# Substitutions in a minibinder against a bacterial ferredoxin-domain protein

The starting design was a 63-residue minibinder modelled against a bacterial (2Fe-2S) ferredoxin domain-containing protein.

Starting design: PEFPLPELGKPVYVVDDEGRRYRIEAQLRESDGEEYIVYVVMVFEGNRVVRREYYRRAEDILQ

Target: MTPKKLQITLCNTCVRDNYGEGIFATTDSVERAYRERLQGLGADLMPVFQRQNCFNLCENYHCVQVDDRETGVLLKKISDPDKIRSVCEWVKTCAQSGKFEIADSLKSHLAETVKVTA

Predicted complex (target, then binder):
Amino acid sequence: MTPKKLQITLCNTCVRDNYGEGIFATTDSVERAYRERLQGLGADLMPVFQRQNCFNLCENYHCVQVDDRETGVLLKKISDPDKIRSVCEWVKTCAQSGKFEIADSLKSHLAETVKVTA
Amino acid sequence: PEFPLPELGKPVYVVDDEGRRYRIEAQLRESDGEEYIVYVVMVFEGNRVVRREYYRRAEDILQ
Repeated sequence: MTPKKLQITLCNTCVRDNYGEGIFATTDSVERAYRERLQGLGADLMPVFQRQNCFNLCENYHCVQVDDRETGVLLKKISDPDKIRSVCEWVKTCAQSGKFEIADSLKSHLAETVKVTA
Repeated sequence: PEFPLPELGKPVYVVDDEGRRYRIEAQLRESDGEEYIVYVVMVFEGNRVVRREYYRRAEDILQ
């Protein structure tokens, strides 16, 4: 199994249309919260962060996509710091092991599977 | 496949020869301060989206 650099895609509309405080005040503050919780990975495994305007999951904010450049998942209702931590711990495991399997604790947050085509 | 290309905010709905339904959107993404368009194909089973496929080029959609 080869460690791999994952991609994390954040939703601008989730932040824009659903006001919040602290971590969820801006897309920048959400990204910072993820990066802080991923610091143990090192630069070669830190995920690539992307932002997408909208995922069309209005009632399920805050959405986040995690993929390995071939397959991935779209997660829903990642709306508090404990859930961000759960996602980050899972991402660390996937990046370090090279195995992309959703953790049991996150299965209730799975909205859709994702295919990424080059 | 012959279908109109989606524009930002203007999705296209497609039904293939097997009756499978798709919603195709152009979405804006940003990485490292640069914006670009991705094409998102939402695959339906019944009334529920079950999978999303991402394409960087329109000519690759559903190929």

Binder strand 2 formed backbone hydrogen bonds with target R51 and N53, while strand 4 paired with target T113, K115 and T117. All structures and binding outcomes here were computed, not measured. Residues belong to the binder unless identified as the target's.

## Round 1

Strand 2 received L to Y at position 28, R to I at 29 and S to T at 31. L28 had paired with target N53, R29 had hydrogen-bonded to target Q52, and S31 had grazed target Q50.

Predicted binding was greatly improved, making this the current lead. Y28 lost the pairing, but I29 lay against target Q50 and Q52, and T31 hydrogen-bonded to target Q50. Beta-branched isoleucine and threonine favor strands and may have steadied this one.

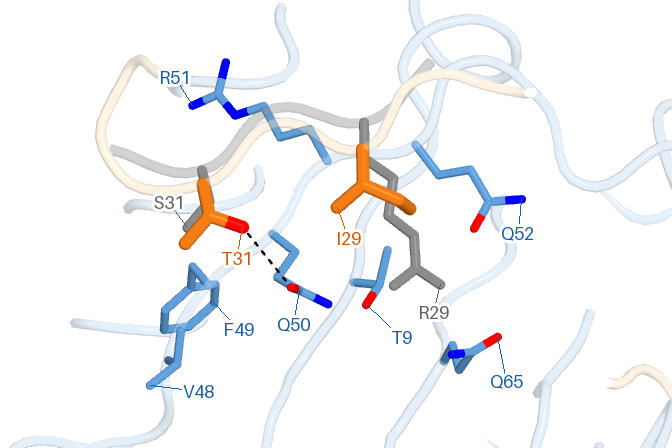
R to I at 29 and S to T at 31 (old gray, new orange) near target Q50 and Q52 (blue). Throughout, dashed lines are the polar contacts of just the one model drawn; some don't hold up in repeat predictions, and the text doesn't count them.

## Round 2

The substitutions were Q to S at position 27, I to N at 29 and V to K at 50. Q27 had hydrogen-bonded to target Q52 and C54, I29 had contacted target Q50 and Q52, and V50 had paired with target T113.

The variant was predicted to bind more weakly. K50 kept the pairing and N29 bonded to target Q52, but short S27 lost its hydrogen bonds, a plausible cause.

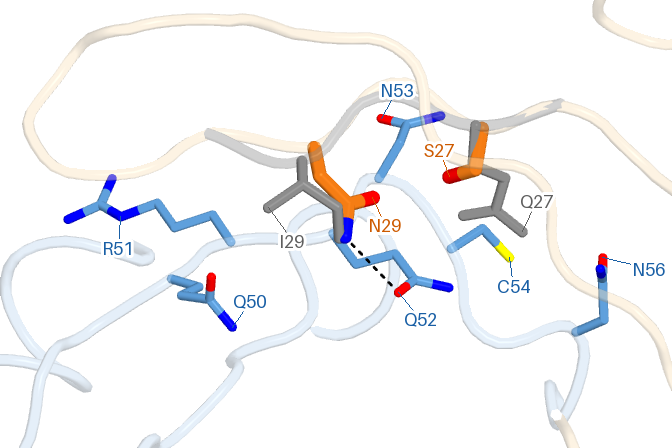
I to N at 29 and Q to S at 27 near target Q52.

## Round 3

This round combined E to D at position 25, E to L at 30 and R to I at 51. E25 had hydrogen-bonded to target N56, E30 had paired with target R51, and binder R51 had brushed target T113.

Predicted binding was sharply reduced. No reliable complex emerged, leaving the cause unresolved.

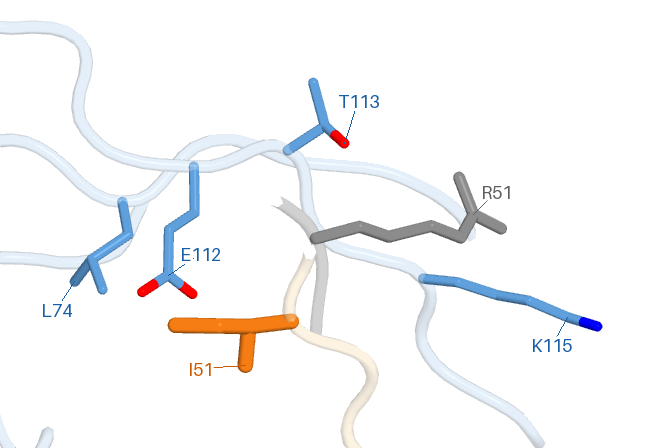
R to I at 51, overlaid on the earlier pose near target E112 and T113.

## Round 4

E to P at position 25 accompanied V to F at 50 and R to Y at 52. E25 and V50 had bonded to target N56 and T113, respectively. R52 had formed a salt bridge with target E112 and contacted target F55, L74 and V114.

The set was predicted to be very harmful, and its placement was uncertain. Tyrosine cannot supply that salt bridge, and proline may have disrupted strand 2.

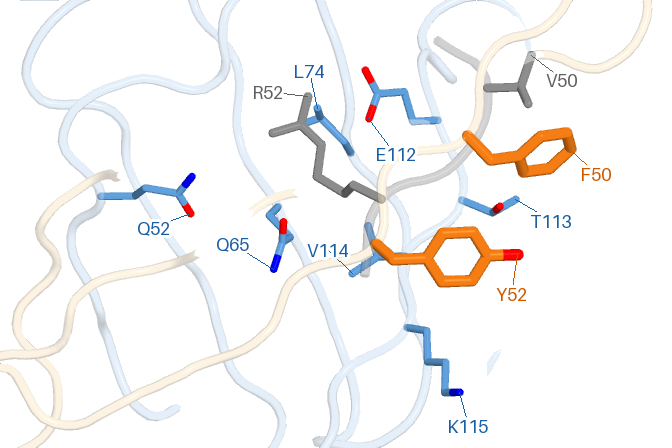
R to Y at 52 and V to F at 50, overlaid near target E112 and T113.

## Round 5

E to Q at position 25, E to Y at 30 and R to N at 52 replaced residues bonded to target N56, R51 and E112, respectively.

This was a far poorer predicted binder, without a dependable pose. Short, neutral asparagine probably could not replace arginine's reach and charge.

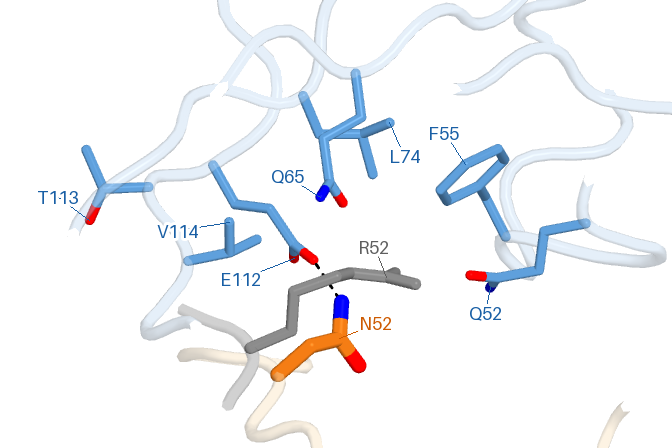
R to N at 52 near target F55 and E112.

## Round 6

The variant carried Q to M at position 27, Y to K at 54 and Y to F at 55. Q27 had bonded to target Q52 and C54, Y54 to target Q52 and Q65, and Y55 had rested on target T117.

These were predicted to weaken binding greatly. No pose was trustworthy, but losing the Q27 amide and Y54 ring may have removed support around target Q52.

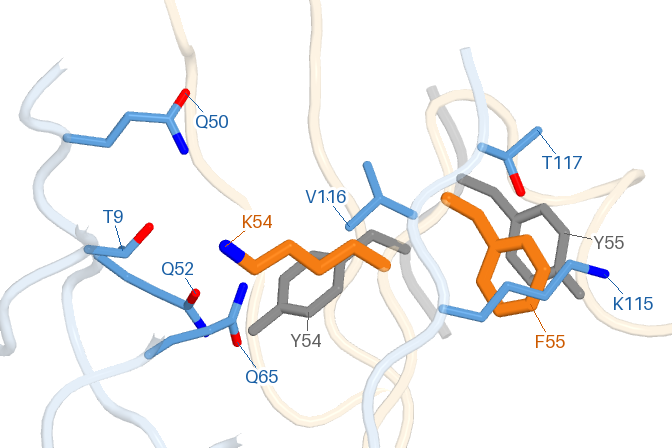
Y to K at 54 and Y to F at 55, overlaid near target Q65 and T117.

## Round 7

E to A at position 25, Y to N at 54 and Y to T at 55 altered partners of target N56, Q65 and T117, respectively.

Predicted binding was greatly reduced. N54 and T55 bonded to target Q65 and T117, but A25 no longer reached target N56, nor N54 target Q52. The smaller side chains probably covered the site less well.

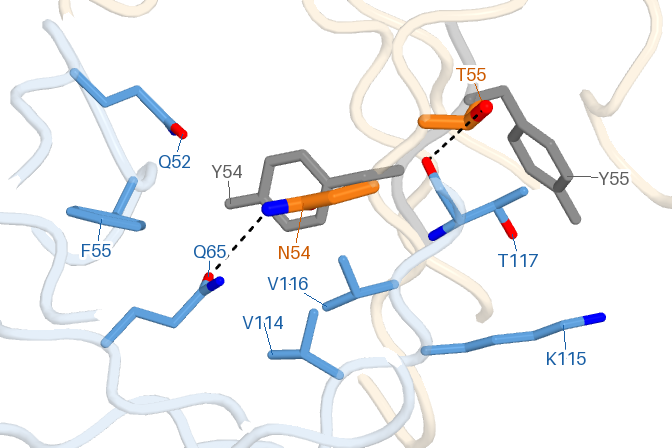
Y to N at 54 and Y to T at 55 near target Q65 and T117.

## Round 8

K to R at position 10, V to I at 43 and L to F at 62 involved two loop residues and one in strand 3, none in steady target contact.

The combination was predicted to be helpful and became the current lead. The new residues stayed off the interface, while R51 gained a hydrogen bond to target T113 and Y54 contacted target V116, suggesting an indirect effect.

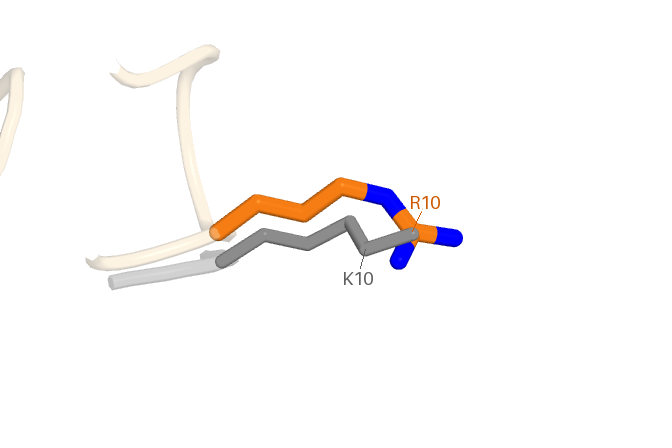
K to R at 10, with no target residue nearby.

## Round 9

Next came M to P at position 42, R to M at 52 and Y to F at 55. M42 had grazed target N56, R52 had bridged to target E112, and Y55 had touched target T117.

The variant was predicted to bind far more weakly and could not be placed reliably. Methionine lacks arginine's charge, and proline may have distorted strand 3.

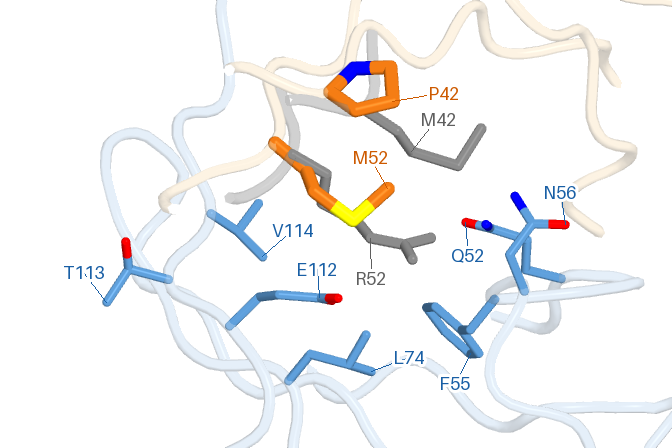
R to M at 52 and M to P at 42 near target N56 and E112.

## Round 10

Strand 4 received V to W at position 50, E to H at 53 and Y to R at 54, previously contacting target T113, K115 and Q65, respectively.

Predicted binding was severely reduced, with no convincing pose. Flexible arginine may have been a poor replacement for tyrosine's flat ring.

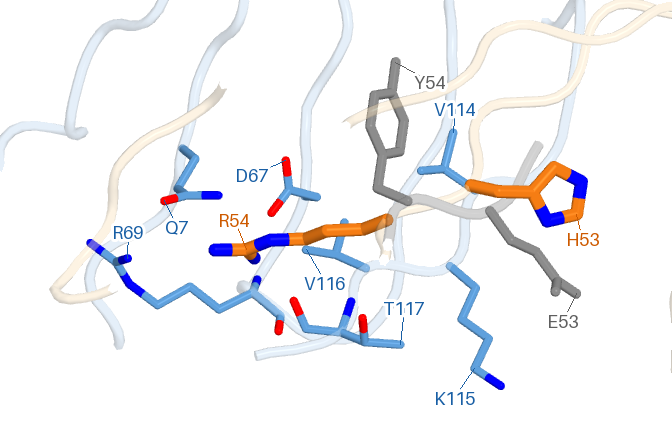
Y to R at 54 and E to H at 53, overlaid near target V114 and K115.

## Round 11

E to P at position 25 joined E to D at 30 and R to N at 56. The glutamates had bonded to target N56 and R51, while loop residue R56 had skimmed target T117 and A118.

A much poorer predicted binder resulted. Its contacts were uncertain, but proline and aspartate both disfavor strands and could have loosened strand 2.

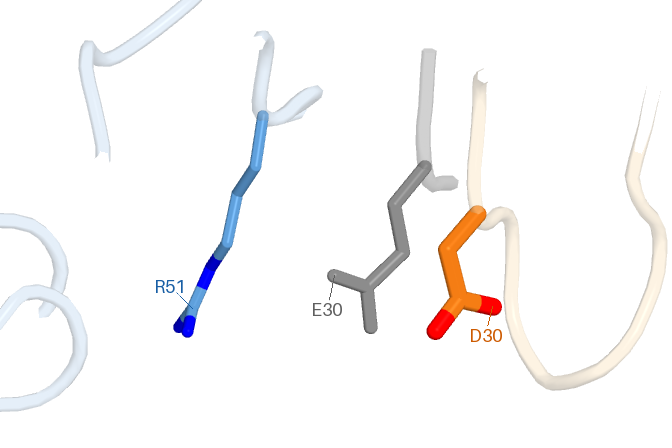
E to D at 30, overlaid near target R51.

## Round 12

The N-terminal loop received E to K at position 2, P to N at 4 and L to E at 5. None had touched the target consistently.

This variant was predicted to bind more tightly and became the current lead. The contacts were unchanged and did not explain the gain.

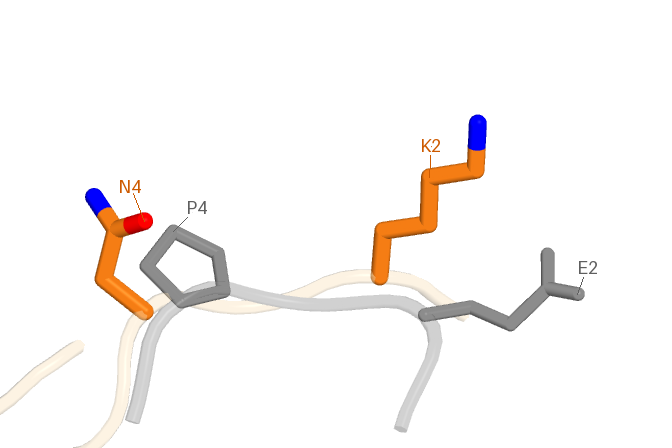
E to K at 2 and P to N at 4, with no target residue nearby.

## Round 13

Y to S at position 36, R to K at 52 and E to M at 53 replaced partners of target Q50, E112 and K115, respectively.

Together they were predicted to be very harmful. S36 lost its hydrogen bond, while M53 still touched target K115. K52 kept the salt bridge but lost packing against target F55 and L74 and pairing with target T113, suggesting that charge alone was insufficient.

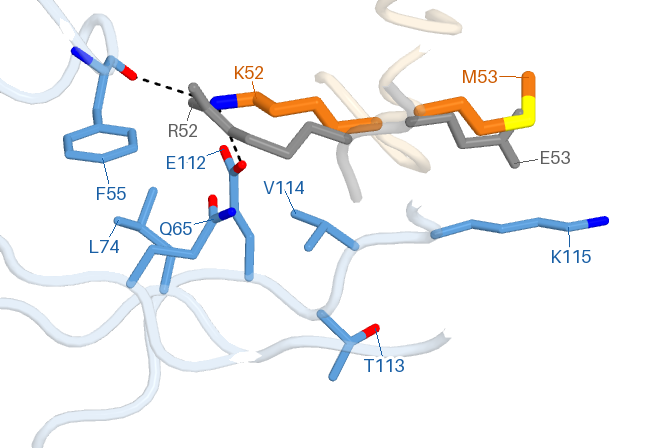
R to K at 52 and E to M at 53 near target E112 and K115.

## Round 14

The substitutions were E to Y at position 30, E to Q at 53 and Y to F at 54, formerly contacting target R51, K115 and Q65, respectively.

They were predicted to weaken binding markedly. Y30 retained its backbone pairing, but F54, lacking a hydroxyl, lost the hydrogen bonds to target Q52 and Q65, and neutral Q53 scarcely reached target K115. Either loss could have contributed.

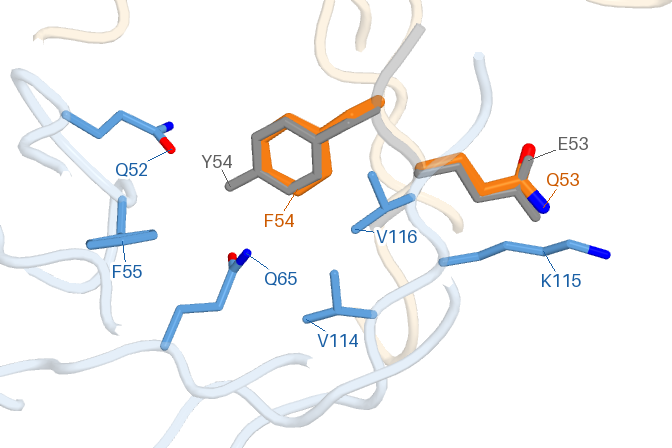
Y to F at 54 and E to Q at 53 near target Q65 and K115.

## Round 15

Y to L at position 28 accompanied T to N at 31 and Y to L at 36. Y28 had lightly touched target residues 51–53, while T31 and Y36 had hydrogen-bonded to target Q50.

Predicted binding was essentially unchanged, and the current lead stayed. N31 preserved its bond, and new backbone pairing between D32 and target F49 may have offset the contact lost at position 36.

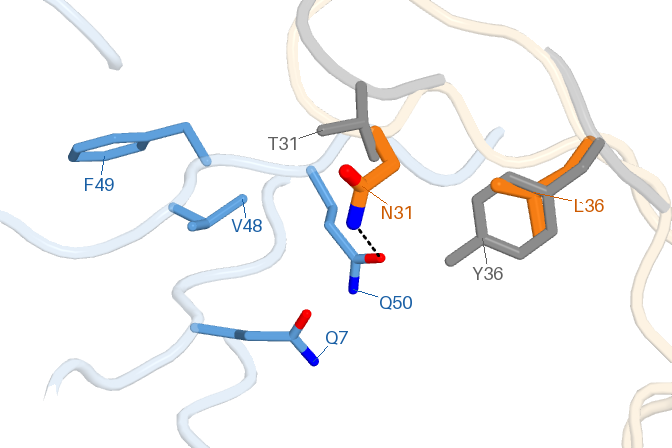
T to N at 31 and Y to L at 36 near target F49 and Q50.

## Round 16

This round combined E to P at position 25, Q to S at 27 and R to E at 56. E25 had bonded to target N56, Q27 to target Q52 and C54, and R56 had brushed the target's C-terminus.

The variant was predicted to bind much more weakly. All three replacements made only glancing contact, and the lost strand 2 hydrogen bonds probably mattered.

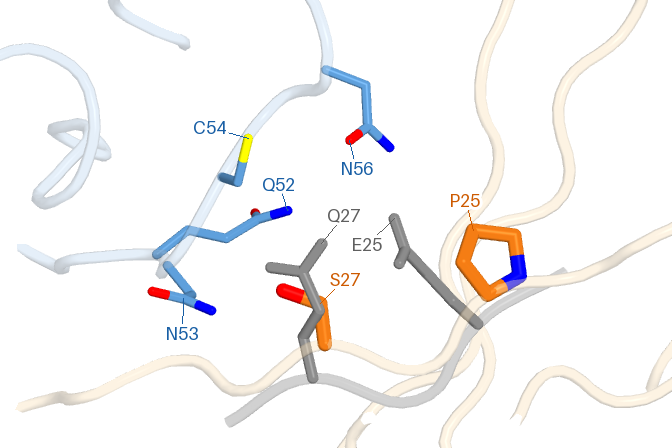
Q to S at 27 and E to P at 25 near target Q52 and N56.

## Round 17

E to A at position 30, E to D at 53 and R to W at 56 replaced residues beside target R51, K115 and A118, respectively.

Predicted binding was strongly reduced. W56 rested on target A118, but A30 lost its backbone pairing and shorter D53 lost target K115, perhaps loosening both strands.

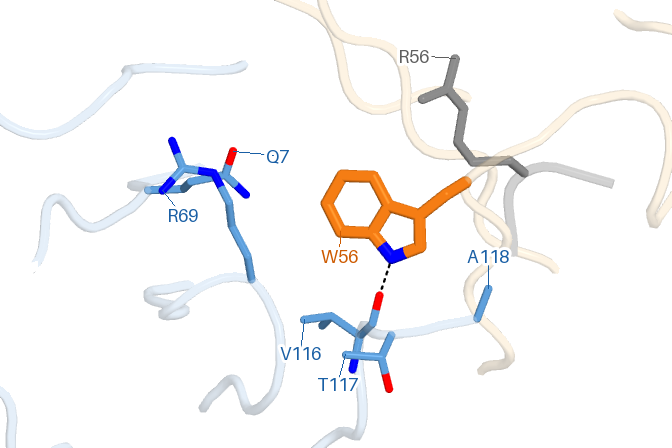
R to W at 56 near target T117 and A118.

## Round 18

Y to H at position 36 joined V to E at 49 and R to K at 56. Y36 had bonded to target Q50, V49 had lain against target E112, and R56 had grazed target A118.

This was a far poorer predicted binder. K56 packed against target A118, but H36 lost contact. E49 placed negative charge beside target E112, and repulsion may explain why V50 and R51 lost their bonds to target T113.

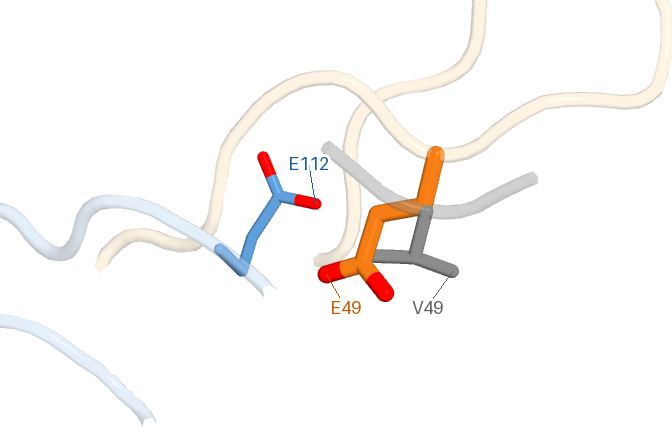
V to E at 49 near target E112.

## Final design and target preferences

The best design carried the substitutions from rounds 1, 8 and 12 and was predicted to bind far more tightly than the start.

Final design: PKFNEPELGRPVYVVDDEGRRYRIEAQYIETDGEEYIVYVVMIFEGNRVVRREYYRRAEDIFQ

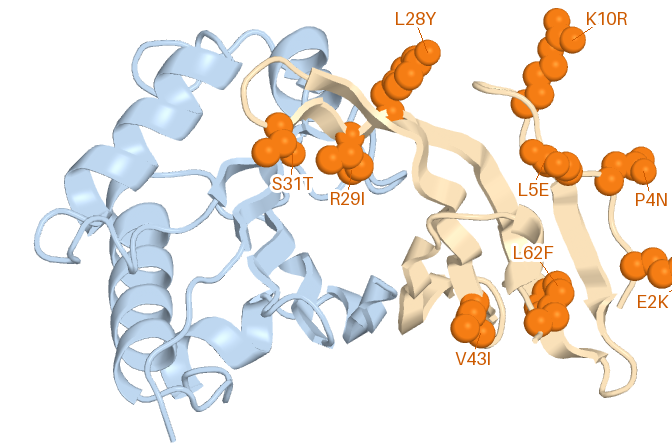
The final complex, with target pale blue, binder pale orange and substituted side chains as orange spheres.

Because substitutions came in groups, individual preferences remain inferences. The predictions favored backbone pairing along strands 2 and 4. On strand 4, they favored arginine at 52, combining packing with charge complementary to target E112, and tyrosine at 54, hydrogen-bonding to target Q52 and Q65. Uncharged V49 and E53, beside target K115, supported these anchors. On strand 2, they favored long polar side chains at 25 and 27, isoleucine at 29, glutamate at 30 and a small hydrogen-bonding residue at 31.

The predictions disfavored prolines within strands, shortened side chains at the anchors, and negative charge beside target E112.